The target is a bacterial hemerythrin: MKTEFFPWKEEYSVKVKEIDDQHKVLIKLLNKLYDAFMKKEHSTIIGDIIQELTDYASYHFGTEEKYFKRFNYKESEKHLSEHKIFTEKVNEFKKEYEKNKSALTFTIINFLRDWLKNHILISDKKYSDFFAQNGIK

The starting design is this minibinder: QEEEEEEEEREELLEEVEYYLEFLEAMLKYELEDSPFVTPEQRKKFRKMLKSVNKLRRKVKNARSTPSLKELRKAIFDLMEEFREVLNQ

Predicted starting complex, target first:
């Protein structure tokens, strides 16, 4: 397929290489998930990709929280609540999957895309200027 | 045997095409009904695409041959590509 479900664009950069690299991994995992749905992969395979994405997201959240604490980012509370919403919703999807292996629905891919779009394009962009003012690259 | 293999191919292709339509319909409905990121311009395009999905679904229901189903699969894939293009505008 020519167009990715969620392509990386240079405008998504937050000007911090470590964070940009992690955002690219999250985007890659989301596109991998989309492709798995398109191929009608077995629910076990789809579940494994969801787990990989959420594990990496937790790792990424830890990186962001480390920077927030180091530089006392004033909007960190709002950002952390987005992390909590993500974790809660993914846990709901995992519980539904564990009860019924065929319970995975297209809803998870829509949620993950919307959440990731808001996270990268809106919430993380807000800290880009703050990090630049503090000399972070 | 050849007739049975051709009918199996047709049935598999029909299942494949119906899955893609179900998937695309679900994605379009989400964008129209639930997504917080849809612009008025995107909404108009997604509505048009959903109408195309409905038309394609009727054509798939009436399709009788593997060549016809293959044409419909291509049309659905083209529509999915358009969806991804609009989604990322």
């Amino acid at each position: 397929m020519k167009t990715e479900f969620f392509p990386w664009k240079e405008e998504y950069s937050v000007k911090v290489k470590e964070i940009d690299d992690q955002h690219k991994v999250l985007i890659k995992l989301l596109n991998k998930l989309y492709d798995a749905f398109m191929k009608k992969e077995h629910s076990t395979i789809i579940g494994d990709i969801i787990q990989e994405l959420t594990d990496y997201a937790s790792y990424h959240f830890g990186t962001e929280e480390k920077y927030f604490k180091r530089f006392n980012y004033k909007e960190s509370e709002k950002h952390l609540s987005e992390h909590k919403i993500f974790t809660e919703k993914v846990n709901e999807f995992k519980k539904e999957y564990e009860k019924n292996k065929s319970a995975l629905t297209f809803t998870i891919i829509n949620f993950l895309r919307d959440w990731l779009k808001n996270h990268i394009l809106i919430s993380d962009k807000k800290y880009s200027d703050f990090f630049a003012q503090n000399g972070i690259k | 045997q050849e007739e049975e293999e051709e009918e199996e191919e047709r049935e598999e292709l029909l299942e494949e095409v119906e899955y893609y339509l179900e998937f695309l319909e679900a994605m379009l409905k989400y964008e129209l009904e639930d997504s917080p990121f849809v612009t008025p311009e995107q909404r108009k395009k997604f509505r048009k695409m959903l109408k195309s999905v409905n038309k394609l679904r009727r054509k798939v229901k009436n399709a009788r041959s593997t060549p016809s189903l293959k044409e419909l699969r291509k049309a659905i894939f083209d529509l999915m590509e358009e969806f991804r293009e609009v989604l990322n505008q």

Every structure and every effect on binding here is a computer prediction, not a measurement.

## Mutant 1

Could P36->H + R84->Q give the binder a tighter hold on the target?

No, the predicted hold stays similar. In the binder's loop, H36 gains a backbone hydrogen bond to target D114. On helix 3, Q84 bonds to the backbone of target T3 and E4 but loses arginine's packing and its bond to target Y34. These changes may cancel, and the starting design remains the current lead.

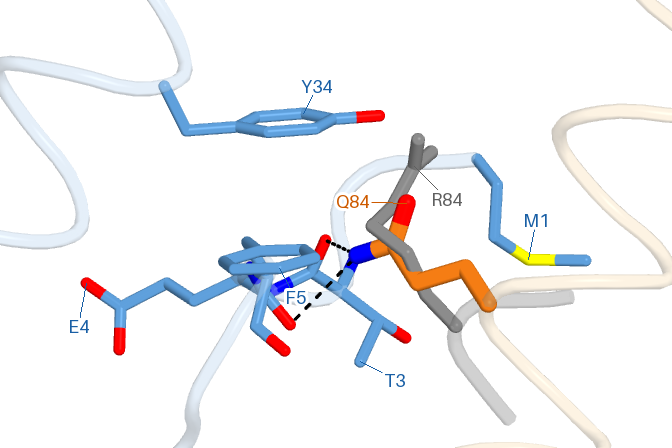
R84->Q near target T3, E4 and Y34, with the old side chain gray, the new one orange and target residues blue. The close-ups each come from a single predicted structure, whose polar contacts are dashed; only those that persist from model to model count as bonds in the text.

## Mutant 2

How does M27->L + P36->K + R84->W alter the interaction with the target?

The predicted interaction is greatly diminished. On helix 1, L27 trades methionine's packing against target F5, I109 and N110 for a backbone bond to N110. K36 only grazes the target. W84 keeps target Y34 but loses F5 and the bond to T3. Its bulky ring may fit poorly, though no mutation is tested alone.

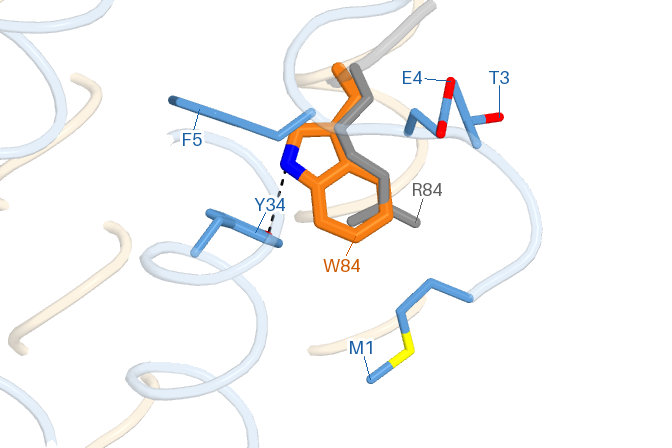
R84->W beside target T3, F5 and Y34.

## Mutant 3

Does E85->R + L87->A reduce how well the binder holds on?

Yes, the predicted hold is reduced. Position 85 on helix 3 only brushes target T3 with either side chain. L87 rests against target F5 and R113, whereas alanine's lone methyl group reaches neither, which probably explains the loss.

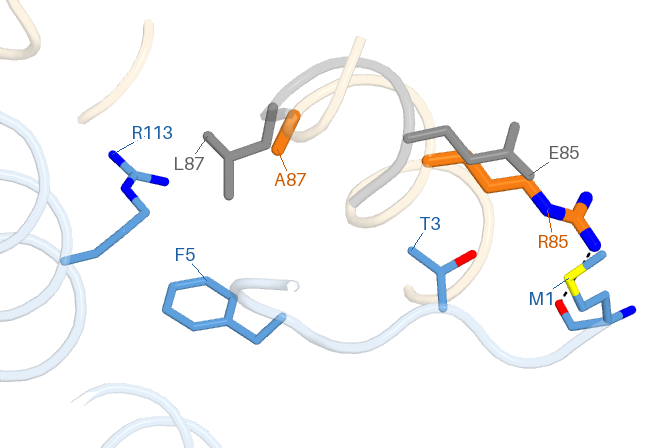
L87->A + E85->R near target T3, F5 and R113.

## Mutant 4

What would you predict for target engagement after F37->L + E81->H + L87->A?

Probably much weaker engagement. In the binder's loop, L37 still lies against target D114, K117 and N118. On helix 3, H81 loses glutamate's hydrogen bonds to target T3, and A87 makes backbone bonds but no packing contacts. This second setback with A87 suggests that the position needs a larger side chain.

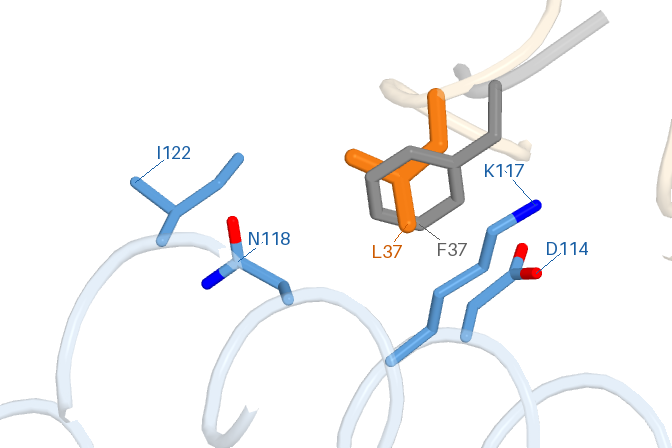
F37->L beside target D114, K117 and N118.

## Mutant 5

Could E16->D + M27->L tighten the binder's hold?

Yes, a tighter hold is predicted, and this mutant becomes the current lead. On helix 1, E16 has no lasting contact, but the shorter D16 forms a salt bridge with target K40. L27 touches the target more lightly than methionine does, while binder E31 gains a hydrogen bond to target N110. The new charge pair is a plausible cause, though the two mutations share the result.

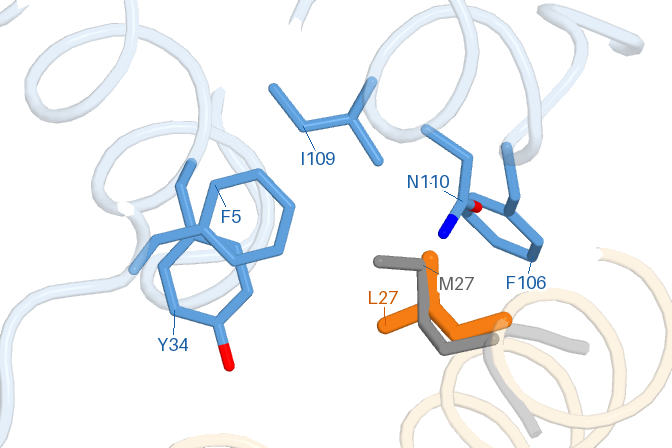
M27->L near target F5, I109 and N110.

## Mutant 6

What does L27->F + F37->H do to the interaction?

The modelled interaction is diminished. F27 packs widely, against target F5, Y34, F106, I109 and N110, while H37 in the loop shifts from target D114 toward K117. Binder E22 loses target F106, and E31 loses its bond to target N110. The larger ring at 27 may displace its neighbours, or the more polar histidine may suit its site less well.

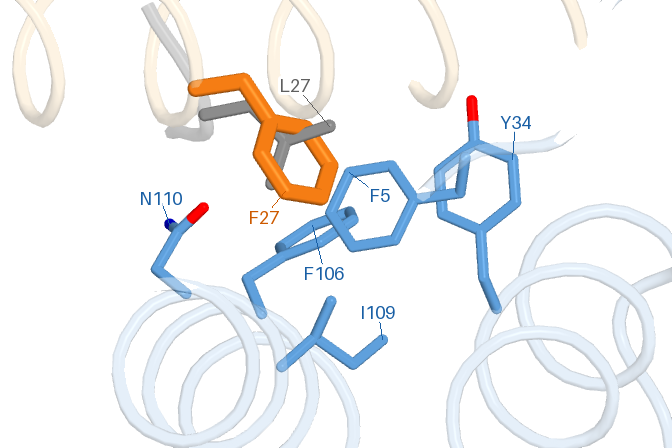
L27->F among target F5, Y34, F106, I109 and N110.

## Mutant 7

Does Y19->L + Y30->S loosen the binder's grip?

Yes, the predicted grip is far looser, and the binder shifts position. On helix 1, Y19 packs against target F37, K40 and F106 and bonds to the backbone of that F37. Leucine cannot make this bond and lies against target S102, A103 and F106 instead. S30 keeps a bond to target D114 but loses tyrosine's packing. The two rings probably help seat the helix.

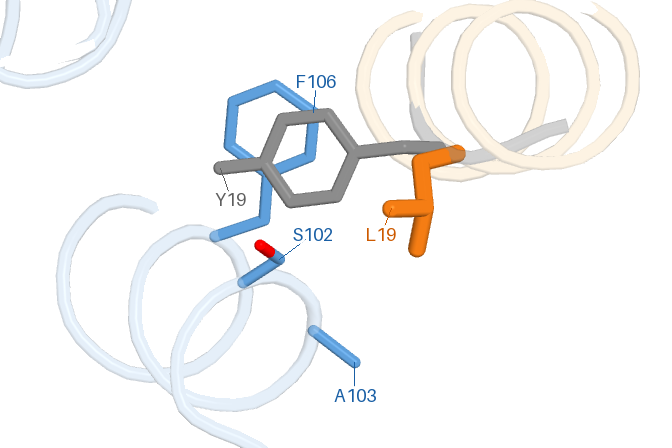
Y19->L near target S102, A103 and F106, with the old binder laid onto the new pose.

## Mutant 8

What follows for target engagement from R84->K + E85->Q?

Probably no change in engagement, so the current lead stays. K84 keeps the bond to the backbone of target T3 and adds packing on F5, but drops the bond to Y34. Q85, like glutamate, hardly meets the target. Arginine's bond to Y34 therefore looks dispensable.

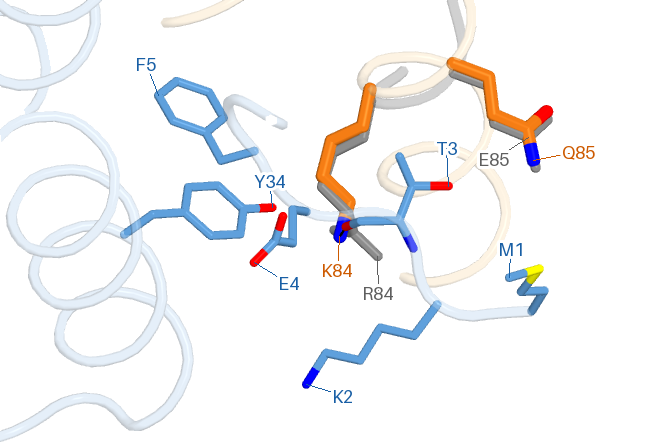
R84->K + E85->Q near target T3, F5 and Y34.

## Mutant 9

Could F23->K + E81->L + E85->F produce a firmer hold?

No, the predicted hold is far looser, with no reliable placement of the binder, so the new contacts are unknown. In the current lead, F23 on helix 1 nestles among target Y34, F37, M38 and F106. Putting a charge into that hydrophobic patch is the likeliest problem, although L81 also removes the side chain that bonds to target T3.

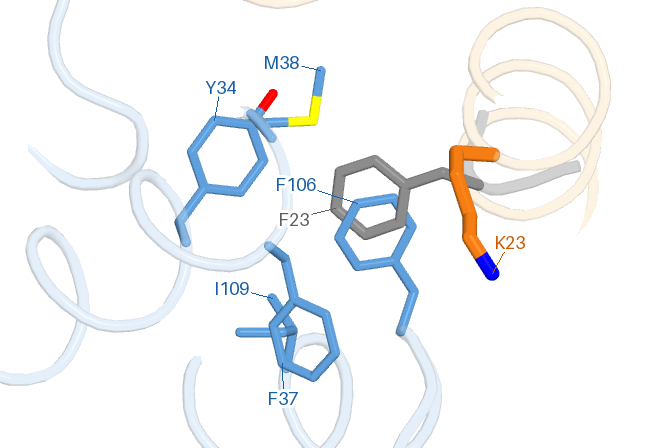
F23->K with target Y34, F37, M38 and F106.

## Mutant 10

How is the interaction affected by D16->F + E22->M + E85->P?

It is predicted to be greatly diminished. F16 leans on target K40 but cannot form aspartate's salt bridge. M22, also on helix 1, touches target F106 just as glutamate does. P85 makes no lasting contact, and proline may distort helix 3 because it lacks a backbone hydrogen-bond donor. Either that or the lost charge pair could be responsible.

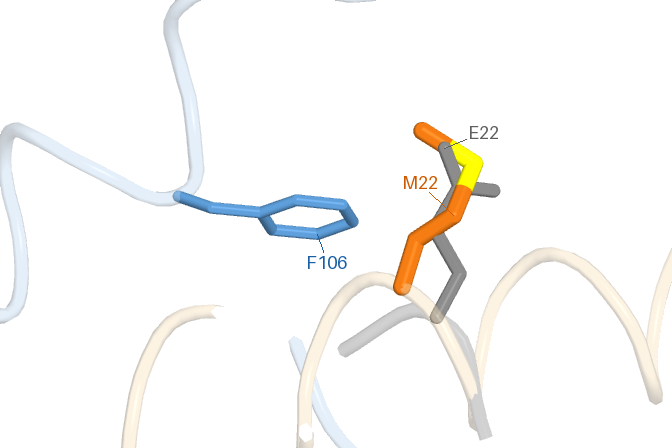
E22->M beside target F106.

## Mutant 11

Does E31->D + R84->V + L87->F weaken the binder's hold?

No, the predicted hold becomes firmer, and this mutant is the new current lead. On helix 1, D31 keeps the bond to target N110 and adds a salt bridge with R113, despite remaining near the like-charged D114. V84 exchanges arginine's hydrogen bonds for compact packing on target T3 and F5. F87 leaves target F5 but stays against R113. Flanking that arginine with an acid and a ring may outweigh the lost bonds, including those from binder E81.

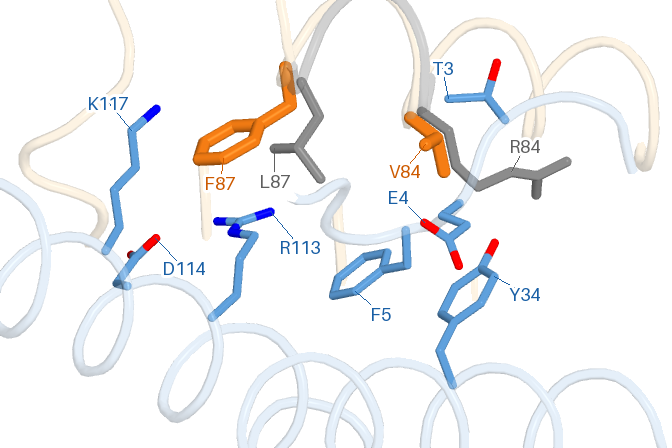
R84->V + L87->F near target T3, F5 and R113.

## Mutant 12

What consequence would you expect from L27->M + M80->F + F87->L?

Probably no change in engagement, and the current lead is kept. M27 adds packing on target F5 and N110. On helix 3, F80 contacts target M38 as methionine does, and L87 moves from target R113 to F5. These sites seem to accept several sizeable hydrophobic residues.

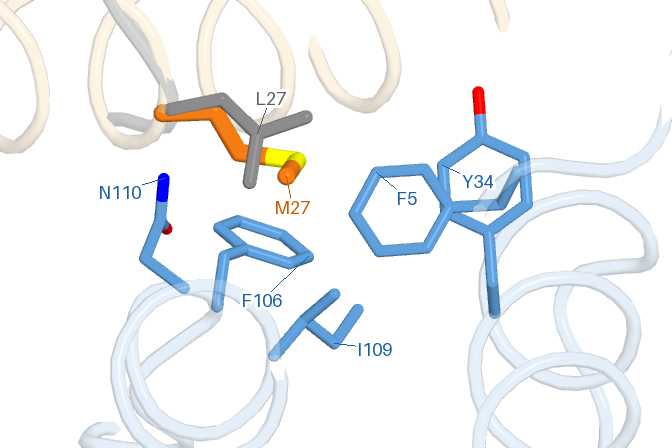
L27->M near target F5, I109 and N110.

## Mutant 13

Could L27->N + V84->L improve the hold?

No, the predicted hold stays similar, and the current lead stands. N27 gives up target I109, but its amide adds a hydrogen bond to N110. L84 keeps target T3 and F5 and also reaches Y34. Position 27 apparently tolerates a polar residue that finds a partner.

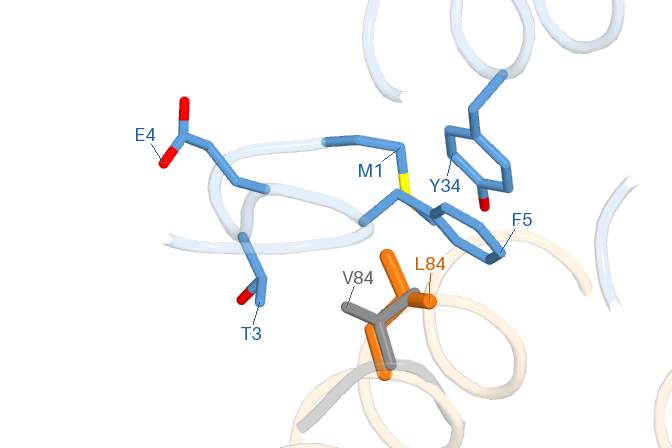
V84->L beside target T3, F5 and Y34.

## Mutant 14

How does Y19->Q + L27->N + F37->Y change the interaction?

The computed interaction is greatly diminished. Q19 bonds to target K40 but loses F106 and the bond to the backbone of target F37. N27 now bonds to target R113 rather than N110. In the loop, Y37 bonds to target N118 and reaches I122, leaving D114 and K117. Since N27 is tolerated in mutant 13, suspicion falls on the other two mutations.

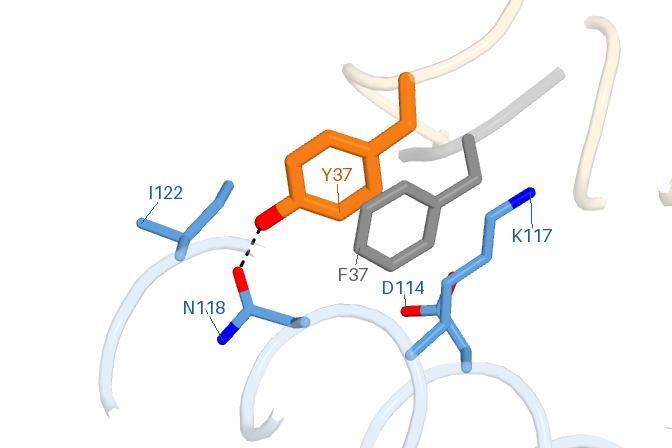
F37->Y near target D114, K117, N118 and I122.

## Mutant 15

Is the hold reduced by A26->G + S68->A?

No, the predicted hold is essentially unaffected, and the current lead remains. On helix 1, glycine removes the methyl group that touches target F106, while position 68 on helix 3 has no lasting target contact either way. The small contact at 26 appears to contribute little.

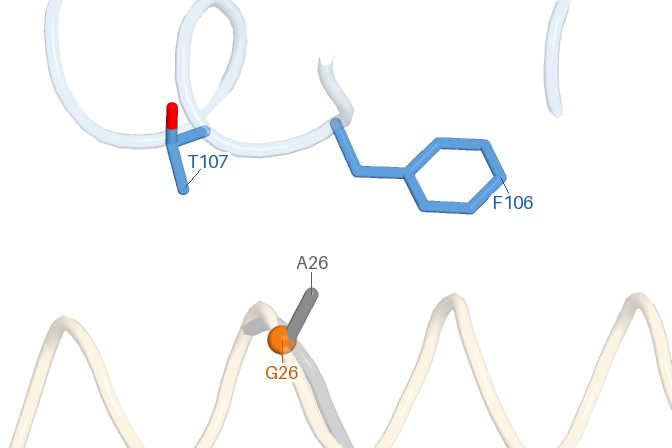
A26->G near target F106 and T107.

## Mutant 16

What do you predict for engagement with Y30->F + D31->W + S35->H?

Probably much weaker engagement. F30 lacks tyrosine's hydroxyl and shifts from target T107 to F106. W31 keeps a bond to target N110 and packs on R113, but forfeits the salt bridge. In the loop, H35 loses serine's hydrogen bond to target D114. Together these losses suggest that this charged patch favors polar partners over bulk.

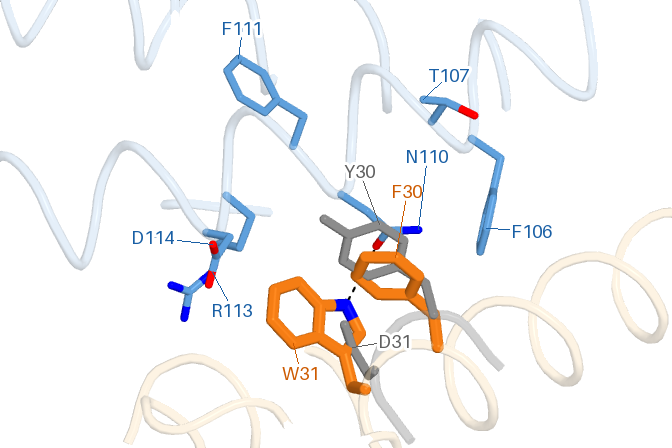
D31->W + Y30->F near target T107, N110, R113 and D114.

## What the target wants

The best design overall is mutant 11, predicted to bind far better than the start. It carries E16->D + M27->L + E31->D + R84->V + L87->F: QEEEEEEEEREELLEDVEYYLEFLEALLKYDLEDSPFVTPEQRKKFRKMLKSVNKLRRKVKNARSTPSLKELRKAIFDLMEEFVEVFNQ

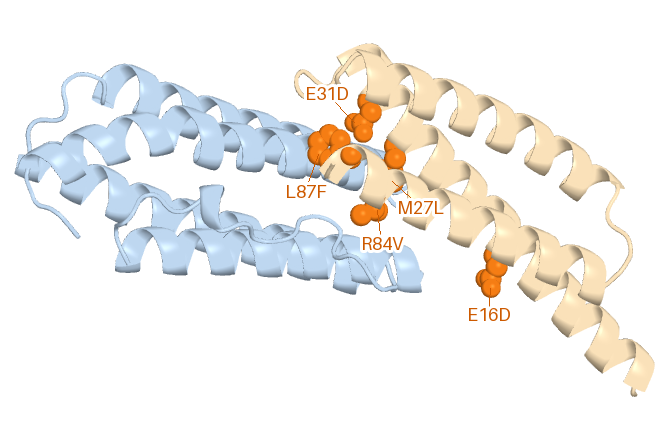
The final complex, with the target pale blue, the binder pale orange and side chains that differ from the start as orange spheres.

The predictions favor an aromatic core on binder helix 1: F23 in the hydrophobic patch of target Y34, F37, M38 and F106, flanked by Y19 and Y20, which bond to the target's backbone, and by Y30 against target T107 and N110. Around it they favor aspartates at binder positions 16 and 31, paired with target K40 and R113. In the binder's loop they favor keeping S35 and F37 beside target D114.

On helix 3, position 87 appears to need a large hydrophobic residue, while N88 bonds to the target's N-terminal stretch. Position 84 accepts valine, leucine or a flexible polar side chain, and position 27 accepts leucine, methionine or asparagine.

The predictions argue against a charge at binder position 23, replacing Y19, Y30 or F37, alanine at 87, tryptophan at 31 or 84, and proline within helix 3. Because every mutant combines mutations, each of these preferences is an inference.